# Antibody side chains against an Enterobacter tail fiber assembly protein

The target was a tail fiber assembly protein from Enterobacter agglomerans, and the binder was an antibody Fv.

Target sequence: MSDSNEWALIEKSTGNVVNTIIWDGESSVDFGNGIDVIHIDKGQTVGIGYSYKDGKYSPPPLTEEQKEQNEQSSLQNNLSTKKSFMDEATLNIGIFQDAVDLDMATDDEKQKLTAWKKYRVLLNRIDANTSSKVTWPDKP

Starting Fv: VH: QVQLVQSGAEVKKPGASVKVSCKASGYAISINNIHWVRQAPGQGLEYMGWISLLIGKTNYAQKFQGRVTMTRDTSISTVYMEVRRLRSDDTAVYYCATQYNRGQVWGQGTLVTVSS VL: DIVMTQSPSSLSASVGDRVTITCRASQNIDYNLHWYQHEPGKAPKLLIYAAYLLAGGVTSRFSGSGSGTDFTLTISTLQPEDFATYYCLQLYNNPYTFGGGTKVDIK

Structure prediction before any mutation:
Amino acid sequence: MSDSNEWALIEKSTGNVVNTIIWDGESSVDFGNGIDVIHIDKGQTVGIGYSYKDGKYSPPPLTEEQKEQNEQSSLQNNLSTKKSFMDEATLNIGIFQDAVDLDMATDDEKQKLTAWKKYRVLLNRIDANTSSKVTWPDKP
Amino acid sequence: QVQLVQSGAEVKKPGASVKVSCKASGYAISINNIHWVRQAPGQGLEYMGWISLLIGKTNYAQKFQGRVTMTRDTSISTVYMEVRRLRSDDTAVYYCATQYNRGQVWGQGTLVTVSS
Amino acid sequence: DIVMTQSPSSLSASVGDRVTITCRASQNIDYNLHWYQHEPGKAPKLLIYAAYLLAGGVTSRFSGSGSGTDFTLTISTLQPEDFATYYCLQLYNNPYTFGGGTKVDIK
């Protein structure tokens, strides 16, 4: 059995993880008053700021304000991502369209024009005015 | 309270090595991990690795594996970070840092200049 | 290694602007992300830990949001002392890795 040497230092009064350390579990060490030292098993998700209670780690609890901030951030990220992808598609379409218009396009450039146009059509159909996770079409 | 005090600036030639010390003072923090971070001029922060003061175990970022060695002297609460086979792109400010008292304590930084 | 992709790499803004900086992890890191402010010649300063918890002594103009792979640092009303470079750091798996940084300059 491969043992993790990772341990969480937990402040007894709050249940908060205040540090993580590397320890063999055997060396005699004074961790200080008011600190619990709990082994971190491989695969456990723990970090500074998490809480520990009754054998379980939890991420920091979200306040209602933080939930609202997370929703607003997700919404803004979706709106910004759609705008960024639309702008990129428009730029590429313009470049390849110019090559076609000037009778300078390679076969590859003609195919890329079609792919970017299809991609932009798919992007336009996505409603990014949402805080929910959006699945974006693959770039050409 | 805890302070991390680093050794002074170094000027080295390519191919040499440098050993930077990081001493915990104020009182012992021997149970903590000591992390090393550097920043080259005009570049971002780069994480190098850590050493456990408690048991001496190390972890190095892949870029530094084979060229960096971290060691400790628990009797004086000091860790050392050595970079071997120095190149000009190793010119940077090197920082040590640790978690303490729900916050972070950083050393003052050590400028290492590698020039021919 | 977990790759942290920060965007934008730089931006210009005026005092009073709202600034948003994003960081994307190459895999789920839950809430194991810190945000740092860094001025040349000084040690980095911890702003946000655990994705959204404000570090002691840090002004509430800074806020963090996100979990999993997508994270955001927001400066609600930019002040002169906020012109610096900002970094995210993942602490989910060794080796820990920084994002590439976002330099915030005066417009």

The site spanned a strand around target I22, a loop leading into Y50, a proline-rich stretch around P60, and a helix carrying N70. The heavy chain (HC) mostly covered the strand, and the light chain (LC) lay across the rest. Below, binder residues are marked HC or LC, and unmarked residues belong to the target. Numbering is sequential along each chain, not an antibody scheme.

Every structure and verdict here came from a computer model, not from a measurement. Each mutant was built on the running best, initially the starting Fv, and compared with it.

## 1. HC position 57

The first swap was K to E at HC position 57, in CDR-H2, where the lysine had rested against I22.

The mutant was predicted to bind far more weakly and was dropped. The model could not place it reliably, so there were no new contacts to read. Glutamate is shorter and oppositely charged, and it may have been unwelcome near acidic target residues such as D24.

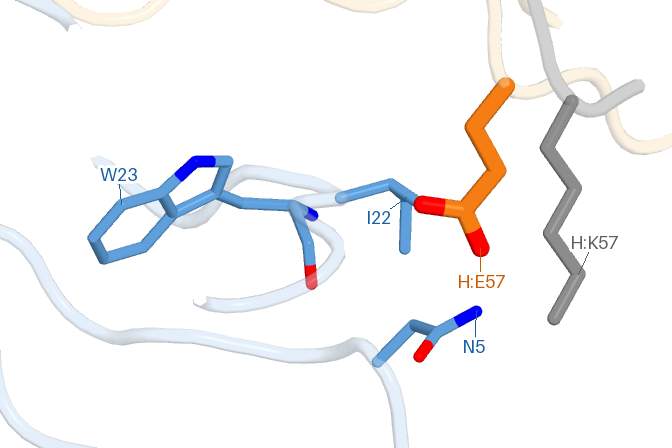
K to E at HC 57, overlaid on the earlier pose near N5, I22 and W23, with the old side chain gray, the new one orange and target residues blue. Throughout, dashed lines are the polar contacts of just the one model drawn; some don't hold up in repeat predictions, and the text doesn't count them.

## 2. HC positions 33, 52 and 55, LC position 31

The HC swaps were N to T at position 33, S to W at 52 and I to M at 55, joined by Y to D at LC position 31. HC N33 had grazed T20 through I22, HC S52 had hydrogen-bonded to the I22 backbone, and HC I55 had covered I22, W23 and D24. LC Y31 had lain against Y50 and P59, with a backbone hydrogen bond to Y50.

Predicted binding was sharply reduced, and the start remained the running best. No dependable pose emerged. Tryptophan in a serine's space was one plausible problem, but four simultaneous swaps left the blame unassigned.

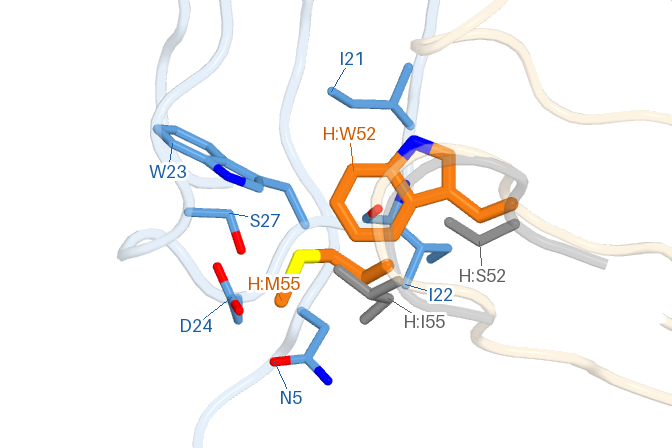
I to M at HC 55 and S to W at HC 52, superimposed on the earlier pose beside I22, W23 and D24.

## 3. HC positions 31, 33, 54 and 55

This mutant combined four HC swaps: I to V at position 31, N to T at 33, L to R at 54 and I to R at 55. HC I31 had touched V29 and F31, and HC N33 had only brushed the strand. HC L54 had sat against W23 and V29, and HC I55 against I22 through D24.

By the model, it was much less likely to bind, and it was set aside. Its placement was uncertain. Two charges over a largely hydrophobic patch could have been costly, though neither was separated from the other swaps here.

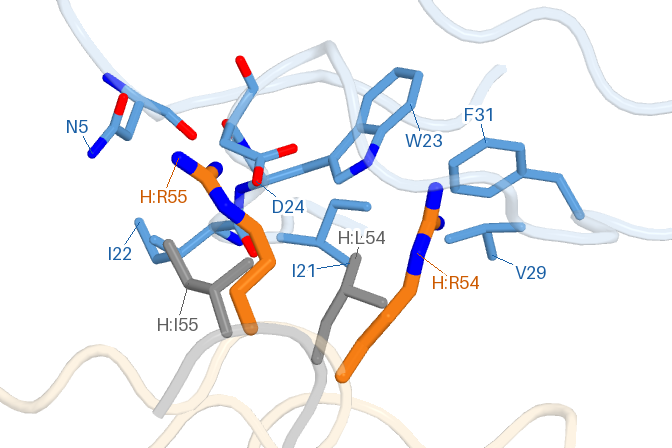
The arginine swaps at HC 54 and 55, laid over the earlier pose with I22, W23, D24 and V29.

## 4. HC position 52

Next came S to L at HC position 52 alone. The serine had nestled against I22 and hydrogen-bonded to its backbone.

The swap was predicted to destabilize the complex severely and was not kept. No trustworthy binding geometry was found. Leucine has no hydroxyl and needs more room, so a lost bond, crowding or both were likely responsible.

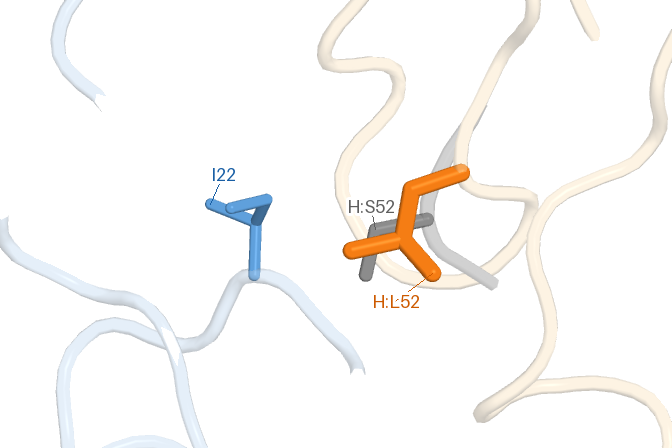
S to L at HC 52, next to target I22.

## 5. HC positions 31, 52 and 55, LC position 52

The HC took I to E at position 31, S to R at 52 and I to V at 55, while the LC took Y to S at position 52. The two isoleucines had covered V29, F31 and I22 through D24, and the serine had bonded to I22. LC Y52 had hydrogen-bonded to the P60 and P61 backbone and leaned on P60, L62 and Q66.

Together they were predicted to weaken binding greatly, leaving the running best unchanged. The model settled on no clear arrangement. Lost nonpolar surface or crowding at HC 52 could each have contributed.

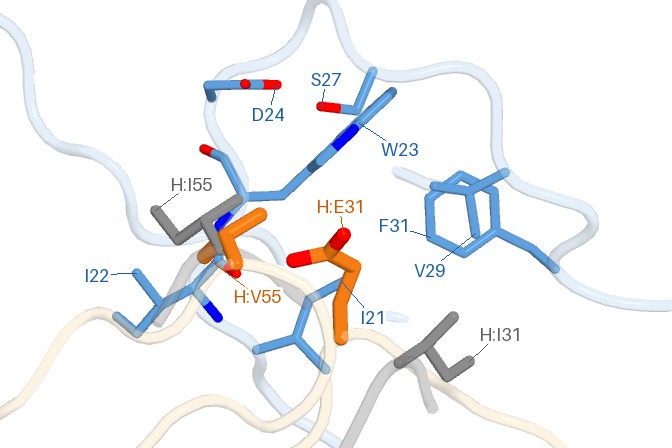
I to E at HC 31 and I to V at HC 55, placed on the earlier pose near I22, W23, V29 and F31.

## 6. HC positions 33, 54 and 57, LC position 30

Here the swaps were N to M at HC position 33, L to V at HC 54, K to Q at HC 57 and D to L at LC 30. HC N33 had skimmed the strand, HC L54 had met W23 and V29, and HC K57 had met I22. LC D30 had hydrogen-bonded to T45.

This mutant was far less likely to bind, by the model, and was discarded. Without a credible pose, the cause stayed open: it had removed two charges and shortened a hydrophobic side chain all at once.

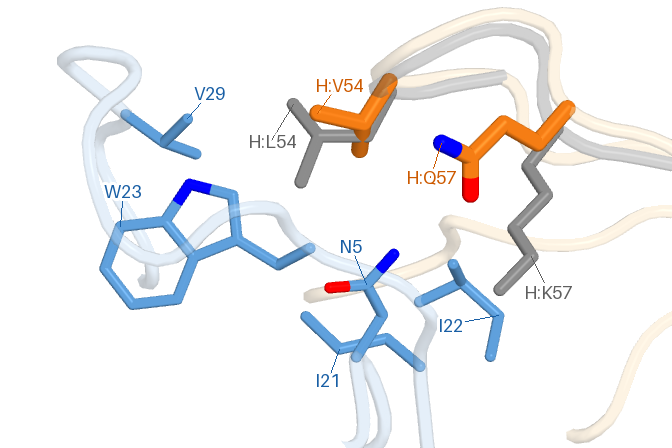
K to Q at HC 57 and L to V at HC 54, overlaid on the earlier pose with N5, I22, W23 and V29.

## 7. LC position 52

The only swap was Y to N at LC position 52, in CDR-L2. The tyrosine had reached the P60 and P61 backbone and lain along P60, L62 and Q66.

Predicted binding was heavily reduced, so the tyrosine stayed. The complex could not be modelled with confidence. A small amide may have been a poor substitute for a flat ring against this proline- and leucine-lined surface.

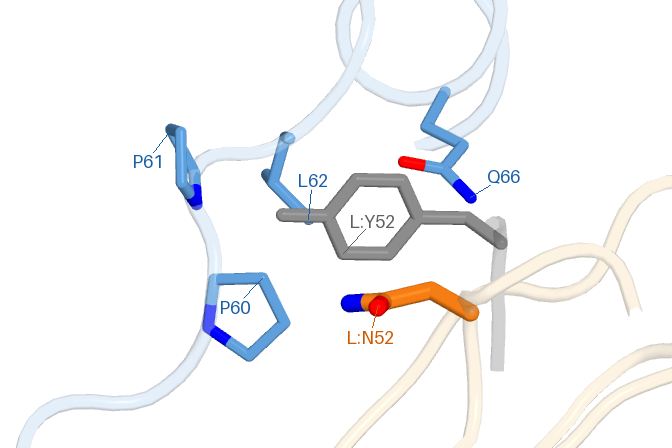
Y to N at LC 52, beside P60, P61, L62 and Q66.

## 8. HC position 55

I to R at HC position 55 was then tried by itself. The isoleucine had spanned I22, W23 and D24.

The mutant was predicted to bind much more weakly and was not carried forward. Again the pose was unreliable. Although D24 offered a possible charge partner, compact hydrophobic contact probably mattered more here. This swap alone could have accounted for mutant 3's result, without clearing its companions.

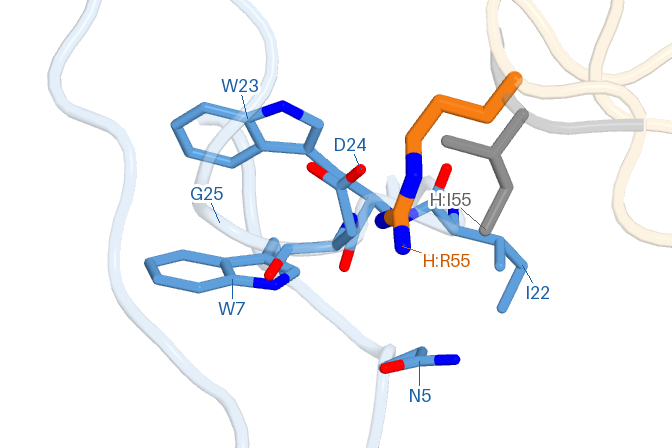
I to R at HC 55, superimposed on the earlier pose among W7, I22, W23 and D24.

## 9. LC position 50

This swap was A to S at LC position 50, whose methyl group had made only glancing contact with I48 and P60.

It was predicted to weaken binding greatly, and the start was retained. No convincing pose resulted. A hydroxyl may have been awkward between nonpolar neighbors, but such faint contacts did not explain so large an effect.

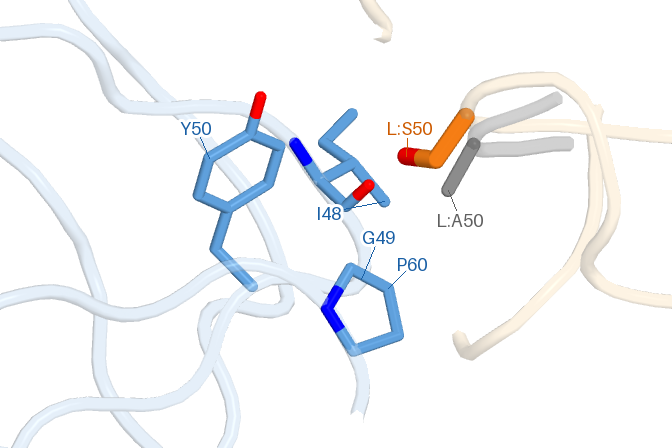
A to S at LC 50, laid over the earlier pose near I48, G49, Y50 and P60.

## 10. HC position 33, LC positions 31, 52 and 92

This mutant had N to Q at HC position 33, plus three LC swaps: Y to R at position 31, Y to H at 52 and Y to H at 92. HC N33 had grazed T20 through I22, and LC Y92 had grazed T45. LC Y31 had engaged Y50 and P59, and LC Y52 had engaged P60 through L62 and Q66.

It was predicted to bind far more tightly and became the running best.

HC Q33 now hydrogen-bonded to the backbone of T20 and I22 and packed against I21 and I22. LC R31 kept the tyrosine's contacts, added L62 and bonded to the P60 backbone. LC H52 retained only L62, and LC H92 remained marginal. Elsewhere, HC K57 gained a hydrogen bond to N5 and LC D30 gained one to Y50. LC N32 traded its bond to Y50 for one to the V46 backbone, and LC S65 lost its bond to S73.

Glutamine's extra methylene plausibly brought its amide within reach of the strand, while arginine may have taken over backbone bonding from LC Y52. No swap was isolated, so the credit belonged to the set.

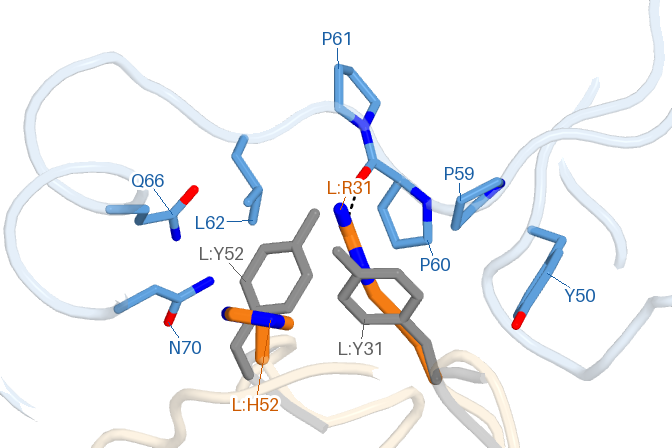
Y to R at LC 31 and Y to H at LC 52, with Y50, P59, P60 and L62.

## 11. HC position 32, LC positions 30, 31 and 52

The swaps were N to Y at HC position 32, D to S at LC 30, R to G at LC 31 and H to W at LC 52. HC N32 had hydrogen-bonded to N19, and LC D30 to Y50. LC R31 had stretched across Y50, P59, P60 and L62, and LC H52 had touched L62.

The combination was predicted to destabilize the complex badly, so mutant 10 stood. The model gave no firm placement. Glycine removed a well-connected side chain and could have loosened CDR-L1, but the other swaps were suspects too.

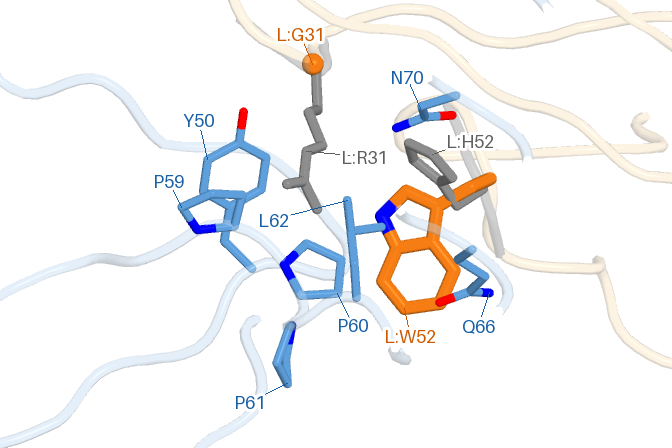
R to G at LC 31 and H to W at LC 52, overlaid on the earlier pose with Y50, P59, P60 and L62.

## 12. LC position 32

A single swap, N to M at LC position 32, replaced an asparagine that had bonded to the V46 backbone and rested on Y50.

Predicted binding was improved, and this mutant took over as the running best. Methionine gave up that hydrogen bond but lay along T45, V46, G47 and Y50, while LC H92 gained a bond to T45. A flexible nonpolar chain apparently filled this spot better than a short amide.

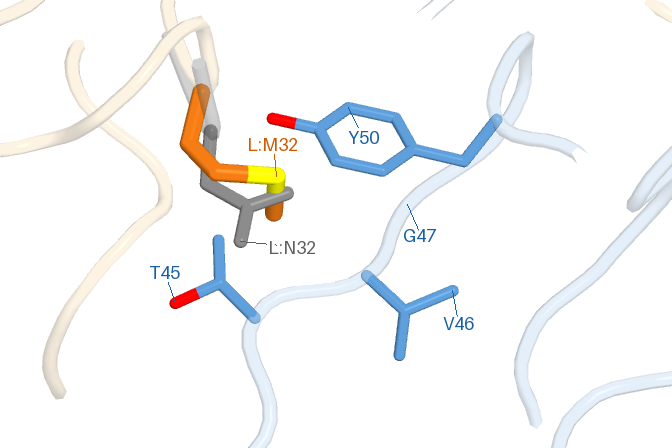
N to M at LC 32, against T45, V46, G47 and Y50.

## 13. HC positions 32, 33 and 102, LC position 31

The HC received N to Q at position 32, Q to F at 33 and R to L at 102, alongside R to Y at LC position 31. HC N32 had bonded to N19, HC Q33 to the T20 and I22 backbone, and HC R102 had formed a salt bridge with E11. LC R31 had bonded to Y50 and P60 and touched P59 and L62.

The model rated this mutant less likely to bind, and mutant 12 was kept.

HC Q32 preserved the N19 bond. HC F33 still covered I21 and I22 but made no hydrogen bonds, HC L102 touched V18 without the salt bridge, and LC Y31 packed broadly but lost the P60 bond. The HC K57 and LC H92 hydrogen bonds also disappeared, although LC T22 gained one to N77. Trading polar partners for packing seemed a net loss, with individual shares unknown.

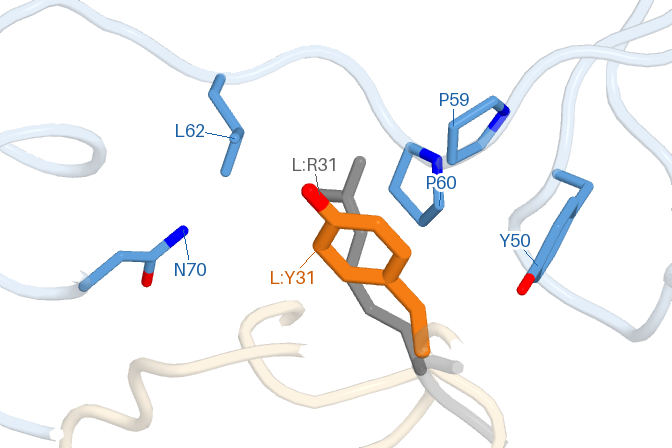
R to Y at LC 31, near Y50, P59, P60 and L62.

## 14. HC position 52

S to I at HC position 52 replaced the serine that had touched I22 and bonded to its backbone.

This mutant was predicted to bind more weakly and was not adopted. Isoleucine still contacted I22, but the serine's hydrogen bond was gone, as were both backbone bonds from HC Q33 and its contact with I21. Small packing gains at V29 and G49 did not compensate. The branched side chain probably pushed the strand away from HC Q33, consistent with every larger residue tried here appearing in a mutant that fared worse.

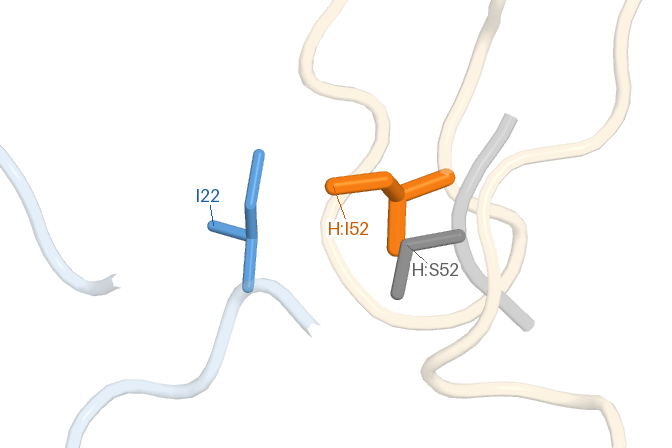
S to I at HC 52, beside target I22.

## The resulting design

Mutant 12 was the best overall, predicted to bind far more tightly than the start, although its modelled interface was only moderately confident. It carried N to Q at HC position 33, and in the LC, Y to R at 31, N to M at 32, Y to H at 52 and Y to H at 92.

Final Fv: VH: QVQLVQSGAEVKKPGASVKVSCKASGYAISINQIHWVRQAPGQGLEYMGWISLLIGKTNYAQKFQGRVTMTRDTSISTVYMEVRRLRSDDTAVYYCATQYNRGQVWGQGTLVTVSS VL: DIVMTQSPSSLSASVGDRVTITCRASQNIDRMLHWYQHEPGKAPKLLIYAAHLLAGGVTSRFSGSGSGTDFTLTISTLQPEDFATYYCLQLHNNPYTFGGGTKVDIK

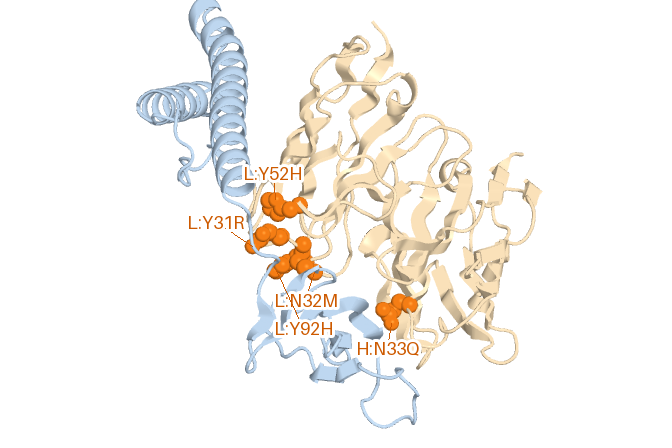
The whole final complex, with the target pale blue, the binder pale orange and side chains that differ from the start as orange spheres.

## What this target wanted

Along the T20 to I22 strand, the predictions favored backbone hydrogen bonding from a small serine at HC 52 and a longer glutamine at HC 33, the latter supported only in combination. Around it they favored hydrophobic cover, most clearly isoleucine at HC 55, with HC I31 and HC L54 alongside. Positive side chains suited the acidic edges, where HC K57 paired with D3 and HC R102 with E11 in the final model.

On the LC side, the predictions favored methionine at 32 against T45 through Y50, and alanine over serine at 50. The best design also had arginine at LC 31 reaching P60 and a ring at LC 52 over L62, though those two swaps were never tested singly.

The things to avoid, by the model, were bulk at HC 52, arginine at HC 55, an acid at HC 57 and a small polar residue at LC 52. Extra packing was not a reliable substitute for the hydrogen bonds to the strand.